Our target is a transcription elongation factor from Flavobacteriaceae: MTTKKLLLQACKDNVEKRITDYRNEMALLAEAIENNDKESEDGDGGNGKLLNDIEKNAGYLNEALKTRDFLAQINPNSTHTTAALGSIVKTETIVFYLSTSVGQIEIENEIYYAISLQSPIGMLLKGKSKTDSFTFNDKKYTVVDIL

Our starting binder is a nanobody, numbered sequentially along its chain rather than by an antibody scheme: QVQLQESGGGLVQAGGSLRLSCAASGGTFSINVMAWFRQAPGKAREFAAGIDIPLDDTDYEDSVKGRFTISRDNAKNTMYLQMNSLKPEDTAVYYCAALKGSPDLSSLLEFLVDYWGKGTQVTVSS

Modelled complex:
Amino acid sequence: MTTKKLLLQACKDNVEKRITDYRNEMALLAEAIENNDKESEDGDGGNGKLLNDIEKNAGYLNEALKTRDFLAQINPNSTHTTAALGSIVKTETIVFYLSTSVGQIEIENEIYYAISLQSPIGMLLKGKSKTDSFTFNDKKYTVVDIL
Amino acid sequence: QVQLQESGGGLVQAGGSLRLSCAASGGTFSINVMAWFRQAPGKAREFAAGIDIPLDDTDYEDSVKGRFTISRDNAKNTMYLQMNSLKPEDTAVYYCAALKGSPDLSSLLEFLVDYWGKGTQVTVSS
Repeated sequence: MTTKKLLLQACKDNVEKRITDYRNEMALLAEAIENNDKESEDGDGGNGKLLNDIEKNAGYLNEALKTRDFLAQINPNSTHTTAALGSIVKTETIVFYLSTSVGQIEIENEIYYAISLQSPIGMLLKGKSKTDSFTFNDKKYTVVDIL
Repeated sequence: QVQLQESGGGLVQAGGSLRLSCAASGGTFSINVMAWFRQAPGKAREFAAGIDIPLDDTDYEDSVKGRFTISRDNAKNTMYLQMNSLKPEDTAVYYCAALKGSPDLSSLLEFLVDYWGKGTQVTVSS
């Protein structure tokens, strides 16, 4: 499996774990509501906070589902000469994968950082080519390869 | 766009306590992680404490573990950092940070941050 396929799968696995975690949290909150109803005969039993927490988690879940759909559209077989969605951008110090903001991914003892093109550093990387440079937080980065 | 405003910094004697606050506004459902970074004089901005907003999980840099506590107010979009047993080496500008992605808290680096506050100075005298 190519490095790009492994990186994309790691991003997909990250968002699937988030989806599972949000669904599990919502299930725990729903169970807590059910238990309060069993222990109280006169209404919700103070369920207002629990229902509000479920609604907040549903919002986070919805955003995670959008991210999953976004990742499904990335082609891991494409090659790149400029920094764009789905590319690997190697600098002298850090190797970026432009997809979503997953952060650190280790593939065969090599460290990659998955970032979004919408992040501050992603916006600086967009459209860069080999030998281009940019400055982020007072540190200069030079692009040594794009894949 | 998300905006972050820190408060609560100041001067305190070693052994003392401070509580930092960070109020977030604008599009906060897109924020999965909030964190405190700090920048000591002449040093890089480094992770201090972080919280996964939906799951309420926390993590801390080793040198502050047990002394600092990160928390949030569910009714407000506000994160707090309670700093106890302060030491002179805790002197730094403390920055509130917000991340749209969901990286592991143990691997937070400054280039993963989507939004920064302006920072609040914490000075611990000996």

The site on the target has a helical side, with Arg18, Asp21, Tyr22, Lys56 and Tyr60, and a side built largely of strands, with Ile94, Phe96, Gln104, Tyr113 and Phe136. The binder's CDR1 and CDR2 loops lie against the helices, while CDR3 reaches past target Ser101 to the strands.

All the structures and changes in binding here come from computation, not measurement. Each candidate is made from the best design so far, which I'll call the parent.

## Candidate 1: Pro54→Ala

If I had to sum up the prediction for Pro54→Ala in a word, it'd be neutral. This CDR2 proline rests against target Tyr22 and Tyr60, and alanine reaches both as well, so the ring seems dispensable. With no gain, we keep the parent.

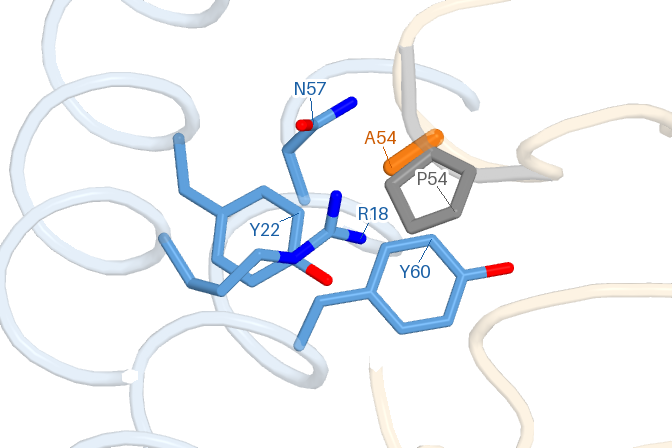
Pro54→Ala, with the old side chain gray, the new one orange, and target Arg18, Tyr22, Asn57 and Tyr60 blue. Each close-up shows one of several predicted models, with close polar atoms joined by dashes; a bond that most other predictions lack is treated as absent in the text.

## Candidate 2: Phe111→Asn

Put Phe111→Asn on the binder, and predicted affinity falls far below the parent's. This CDR3 phenylalanine nestles among target Ile94, Phe96, Tyr113, Ile121 and Phe136. Asparagine trades all that for a hydrogen bond to target Tyr141, probably poor compensation for leaving a hydrophobic pocket unfilled.

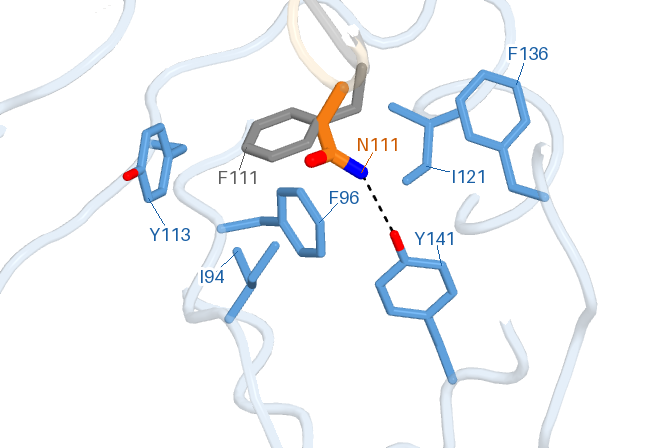
Phe111→Asn among target Ile94, Phe96, Tyr113, Ile121, Phe136 and Tyr141.

## Candidate 3: Leu55→Ser

Within CDR2, the Leu55→Ser edit leaves computed affinity about the same. Leucine lies against target Asp21 and Tyr22, whereas serine finds no lasting partner. Other contacts come and go across the interface, so either they compensate or this leucine contributes little. The parent stays.

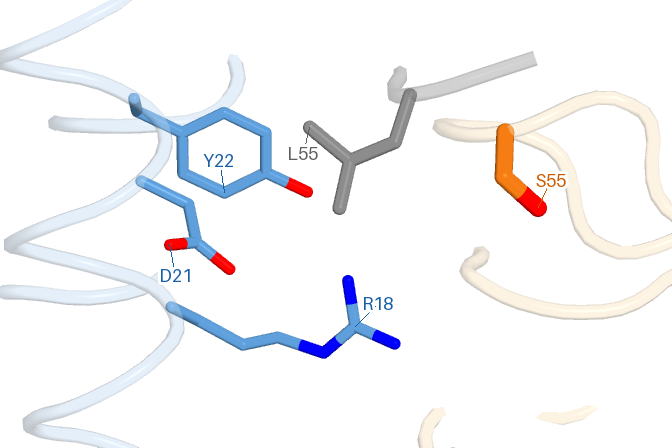
Leu55→Ser beside target Arg18, Asp21 and Tyr22.

## Candidate 4: Gly101→Asn

The predicted effect of Gly101→Asn is that binding gets weaker. The glycine, in CDR3, only grazes the target's Ser101, and asparagine makes fuller contact with it. More contact need not help: the loop may depend on glycine's small size or backbone freedom here.

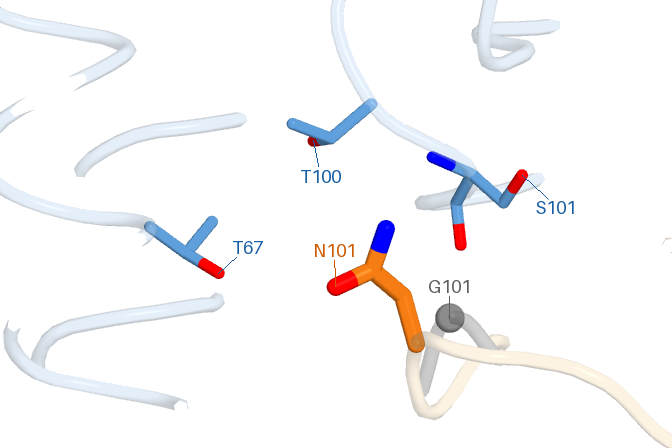
Binder Gly101→Asn with target Thr67, Thr100 and Ser101.

## Candidate 5: Glu110→Arg

When we assess Glu110→Arg, the candidate is predicted to bind far less strongly than the parent. This CDR3 glutamate touches target Asn137 and hydrogen-bonds to it. Arginine keeps the contact but loses the bond. It is also longer and oppositely charged, and any of these differences could matter.

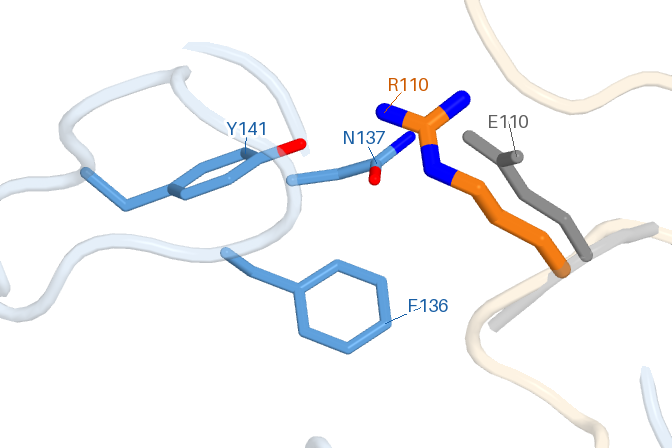
Glu110→Arg near target Phe136, Asn137 and Tyr141.

## Candidate 6: Glu110→His

My word for Glu110→His, going by the prediction, is neutral. Histidine preserves both the contact and the hydrogen bond with target Asn137, and also leans on target Phe136. A negative charge therefore seems unnecessary in this parent, but we gain nothing and keep glutamate.

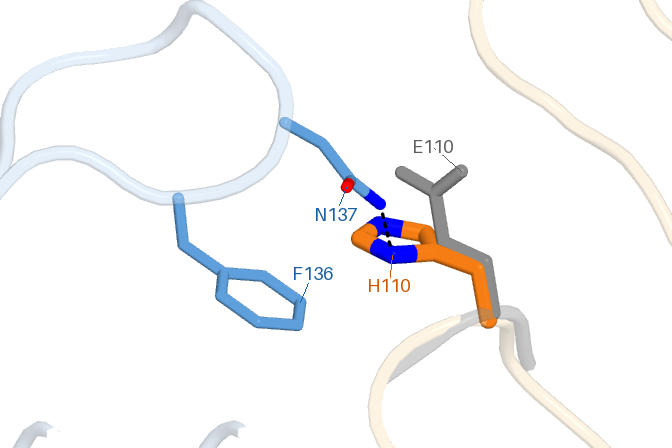
Glu110→His beside target Phe136 and Asn137.

## Candidate 7: Leu112→Glu

With Leu112→Glu on the binder, modelled affinity rises above the parent's. Where this CDR3 leucine touches target Gly103, glutamate lies against target Tyr113. Its methylene groups may suit the aromatic ring while its charged tip stays in water.

The backbone of binder Ile31 also gains a hydrogen bond to target Tyr60, though that bond appears with Phe111→Asn and Glu110→His too, so it is no guarantee of improvement. This candidate becomes the parent.

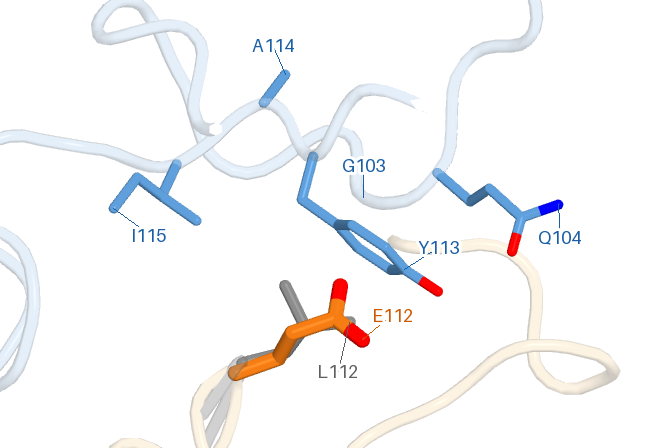
Leu112→Glu with target Gly103, Gln104, Tyr113 and Ile115.

## Candidate 8: Ser107→Thr

Within CDR3, the Ser107→Thr edit decreases predicted affinity. Serine sits against target Gln104, which threonine hardly reaches. Some contacts form elsewhere, but the losses include the salt bridge from binder Asp52 to target Arg18 and the bond from binder Ile31 to target Tyr60. Perhaps the extra methyl group shifts how the binder sits. The parent is unchanged.

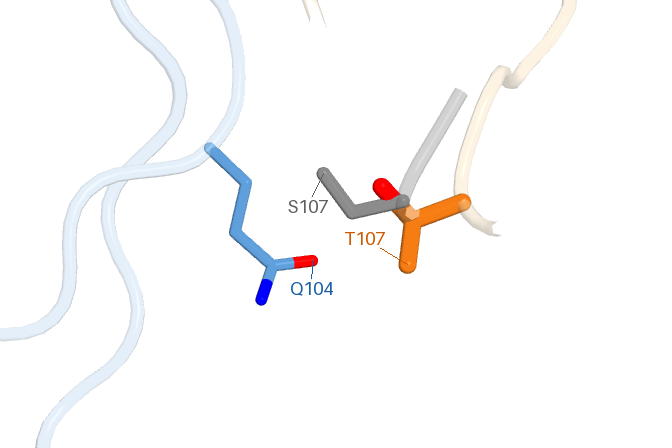
Ser107→Thr next to target Gln104.

## Candidate 9: Phe111→Leu/Glu112→Pro

The expected effect of Phe111→Leu/Glu112→Pro is much weaker binding. In the parent, these residues fill the hydrophobic pocket and touch target Tyr113. The candidate cannot be placed reliably, so I have no new contacts to describe. Leucine may underfill the pocket and proline may distort the loop, but we can't apportion the blame.

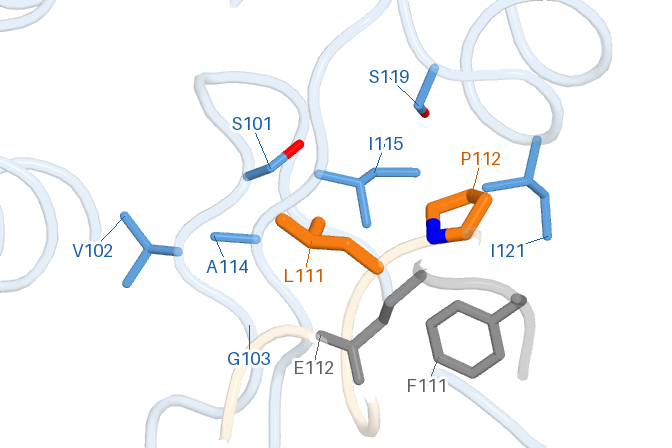
Phe111→Leu/Glu112→Pro laid onto the parent's pose, with target Ser101, Gly103, Ile115 and Ile121.

## Candidate 10: Gly101→Ser

Assessed against the target, the Gly101→Ser candidate is computed to bind far less strongly than the parent. Like asparagine, serine presses closer to target Ser101 than glycine does. This time, neighbouring binder Ser102 also loses its backbone-to-backbone hydrogen bond with that residue. Both substitutions suggest that this stretch of loop accommodates a side chain at 101 poorly.

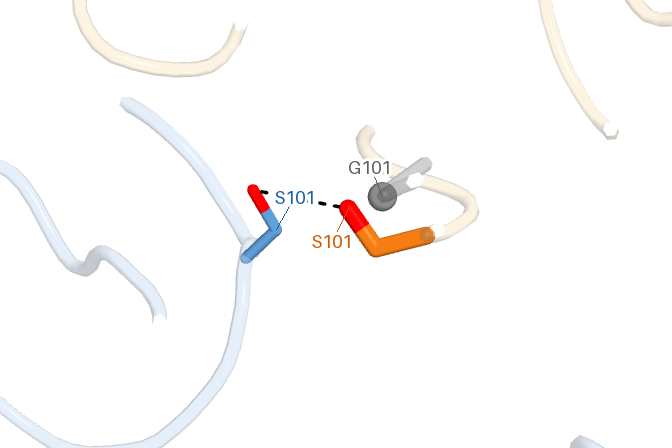
Binder Gly101→Ser beside the target's Ser101.

## Candidate 11: Glu110→Gln

If I had to sum up the forecast for Glu110→Gln, it'd be much worse. Glutamate rests on target Asn137 in this parent, and with glutamine there is no trustworthy model of the complex. Lost charge is a tempting explanation, yet histidine is tolerated in the earlier parent. The contacts leave this unexplained.

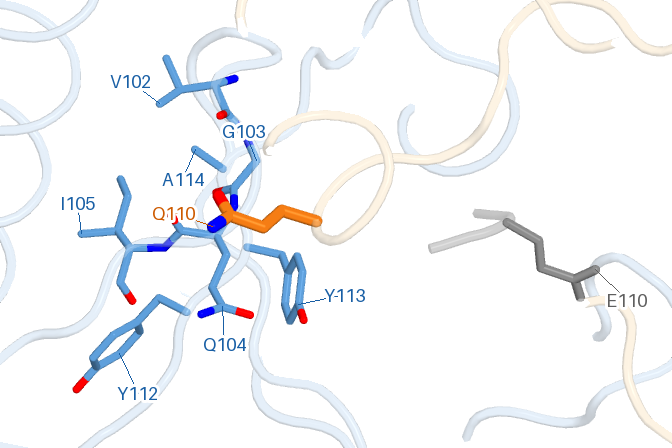
Glu110→Gln laid onto the parent's pose, with target Val102, Gly103, Gln104 and Tyr113.

## Candidate 12: Asp104→Leu/Ser107→Thr

Put Asp104→Leu/Ser107→Thr on the binder, and predicted affinity increases over the parent's. CDR3 position 104 only brushes target Val102, before and after. Threonine at 107 now holds the contact with target Gln104 and adds a hydrogen bond from its backbone to target Tyr113.

Remember that Ser107→Thr alone sets this same parent back. Leucine may help the loop seat the threonine, or may bring a benefit of its own; without a candidate carrying it alone, we can't tell. Both edits go into the new parent.

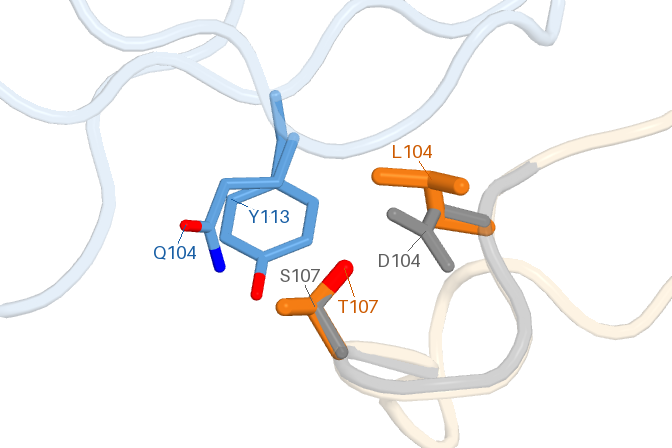
Asp104→Leu/Ser107→Thr with target Gln104 and Tyr113.

## Candidate 13: Glu112→Ser

Within the binder, the Glu112→Ser edit sharply decreases modelled affinity. Serine gives up glutamate's contact with target Tyr113 and merely skims target Ser101 and Gly103. Binder Ile31 and Asn32 also lose contacts with target Tyr60, and gains elsewhere in CDR3 don't make up the difference. Polarity alone seems insufficient at 112; reach or charge probably matters.

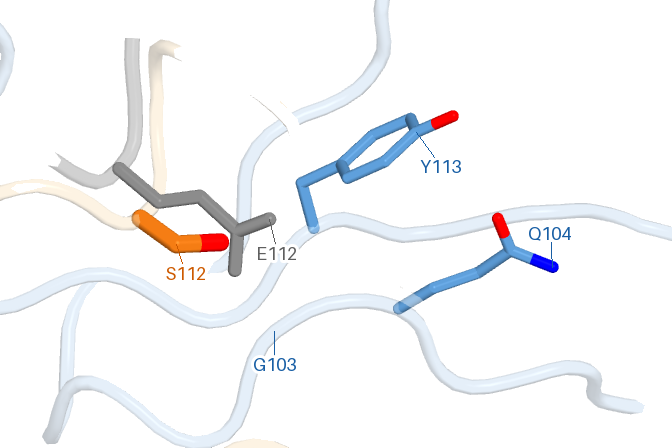
Glu112→Ser near target Gly103, Gln104 and Tyr113.

## Candidate 14: Pro103→Ala

The expected effect of Pro103→Ala is that binding gets stronger. Neither residue makes much contact at this CDR3 position, so look next door. Binder Ser102 gives up a hydrogen bond to target Arg18 and forms additional ones with target Ser101. Removing proline's constraint plausibly lets the backbone settle against that target loop. We carry alanine forward.

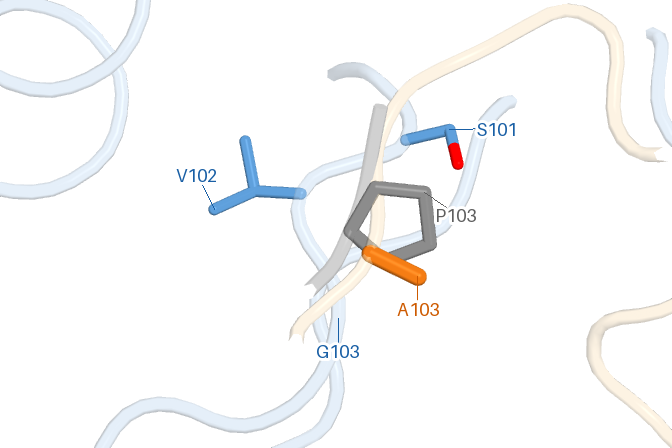
Pro103→Ala alongside target Ser101, Val102 and Gly103.

## Candidate 15: Thr107→Glu/Phe111→His

When we assess Thr107→Glu/Phe111→His, the candidate is predicted to bind far more weakly than the parent. The parent's threonine engages target Gln104 and Tyr113, and its phenylalanine fills the pocket. Where their replacements sit is uncertain, since no dependable arrangement emerges. A polar ring in a greasy pocket is a reasonable suspect, but neither edit is tested alone.

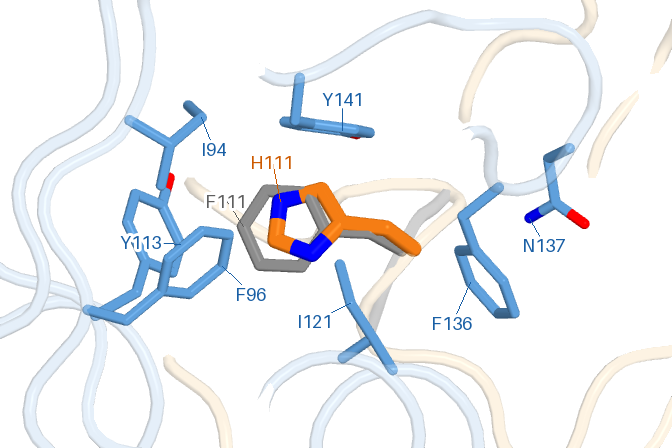
Phe111→His laid onto the parent's pose, among target Ile94, Phe96, Tyr113, Ile121 and Phe136.

## Candidate 16: Leu104→Ile/Phe111→Tyr

Summing up Leu104→Ile/Phe111→Tyr, I'd call the prediction much worse. Isoleucine loses leucine's faint contacts with target Val102, Gly103 and Gln104. Tyrosine stays in the pocket but no longer touches target Tyr113, and CDR1 and CDR2 contacts rearrange along the helices. Burying a hydroxyl may be costly, though we can't separate that from the edit at 104. We keep the parent.

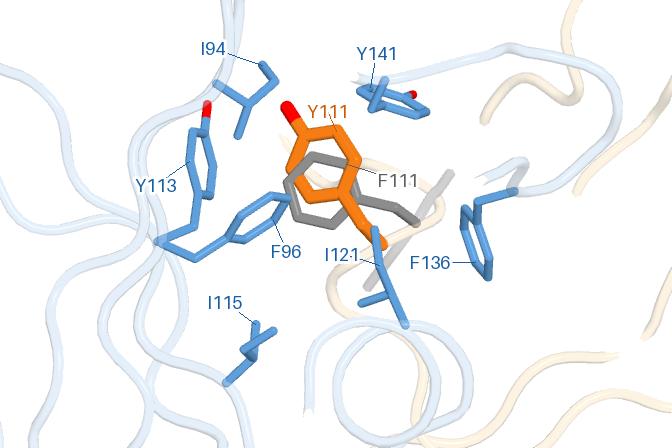
Phe111→Tyr among target Ile94, Phe96, Tyr113, Ile121 and Phe136.

## The resulting design

The best design overall is candidate 14, which carries Pro103→Ala/Asp104→Leu/Ser107→Thr/Leu112→Glu, all in CDR3, and is predicted to bind far better than our starting nanobody.

Here is its sequence: QVQLQESGGGLVQAGGSLRLSCAASGGTFSINVMAWFRQAPGKAREFAAGIDIPLDDTDYEDSVKGRFTISRDNAKNTMYLQMNSLKPEDTAVYYCAALKGSALLSTLLEFEVDYWGKGTQVTVSS

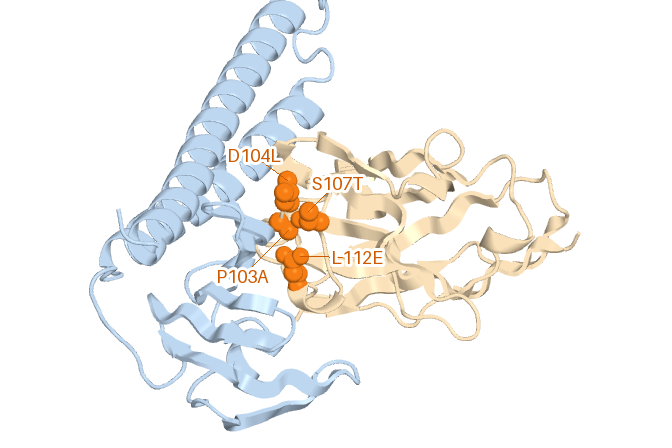
The whole final complex, with the target pale blue, the binder pale orange, and side chains that differ from the start as orange spheres.

So what does this target want? The predictions favor phenylalanine at binder position 111, in the pocket of target Ile94, Phe96, Tyr113, Ile121 and Phe136. Around it, they favor glutamate at 112 against target Tyr113, and threonine at 107 against target Gln104, provided leucine accompanies it at 104. At binder position 110, facing target Asn137, glutamate serves, and histidine matches it in the starting design.

Beside target Ser101, they favor a small, adaptable binder segment, with Gly101 and Ala103 flanking the hydrogen-bonding Ser102. On the helical side, binder Asp52 forms a salt bridge with target Arg18, and the backbones of binder Ile31 and Asn74 bond to target Tyr60 and Lys56, though no edit tests those positions. Binder positions 54 and 55 each tolerate a smaller residue.

The predictions argue against adding a side chain at binder position 101, against arginine or glutamine at 110, and against serine at 112. Be especially wary of replacing Phe111: every candidate that does so, alone or with another edit, is predicted to bind far more weakly.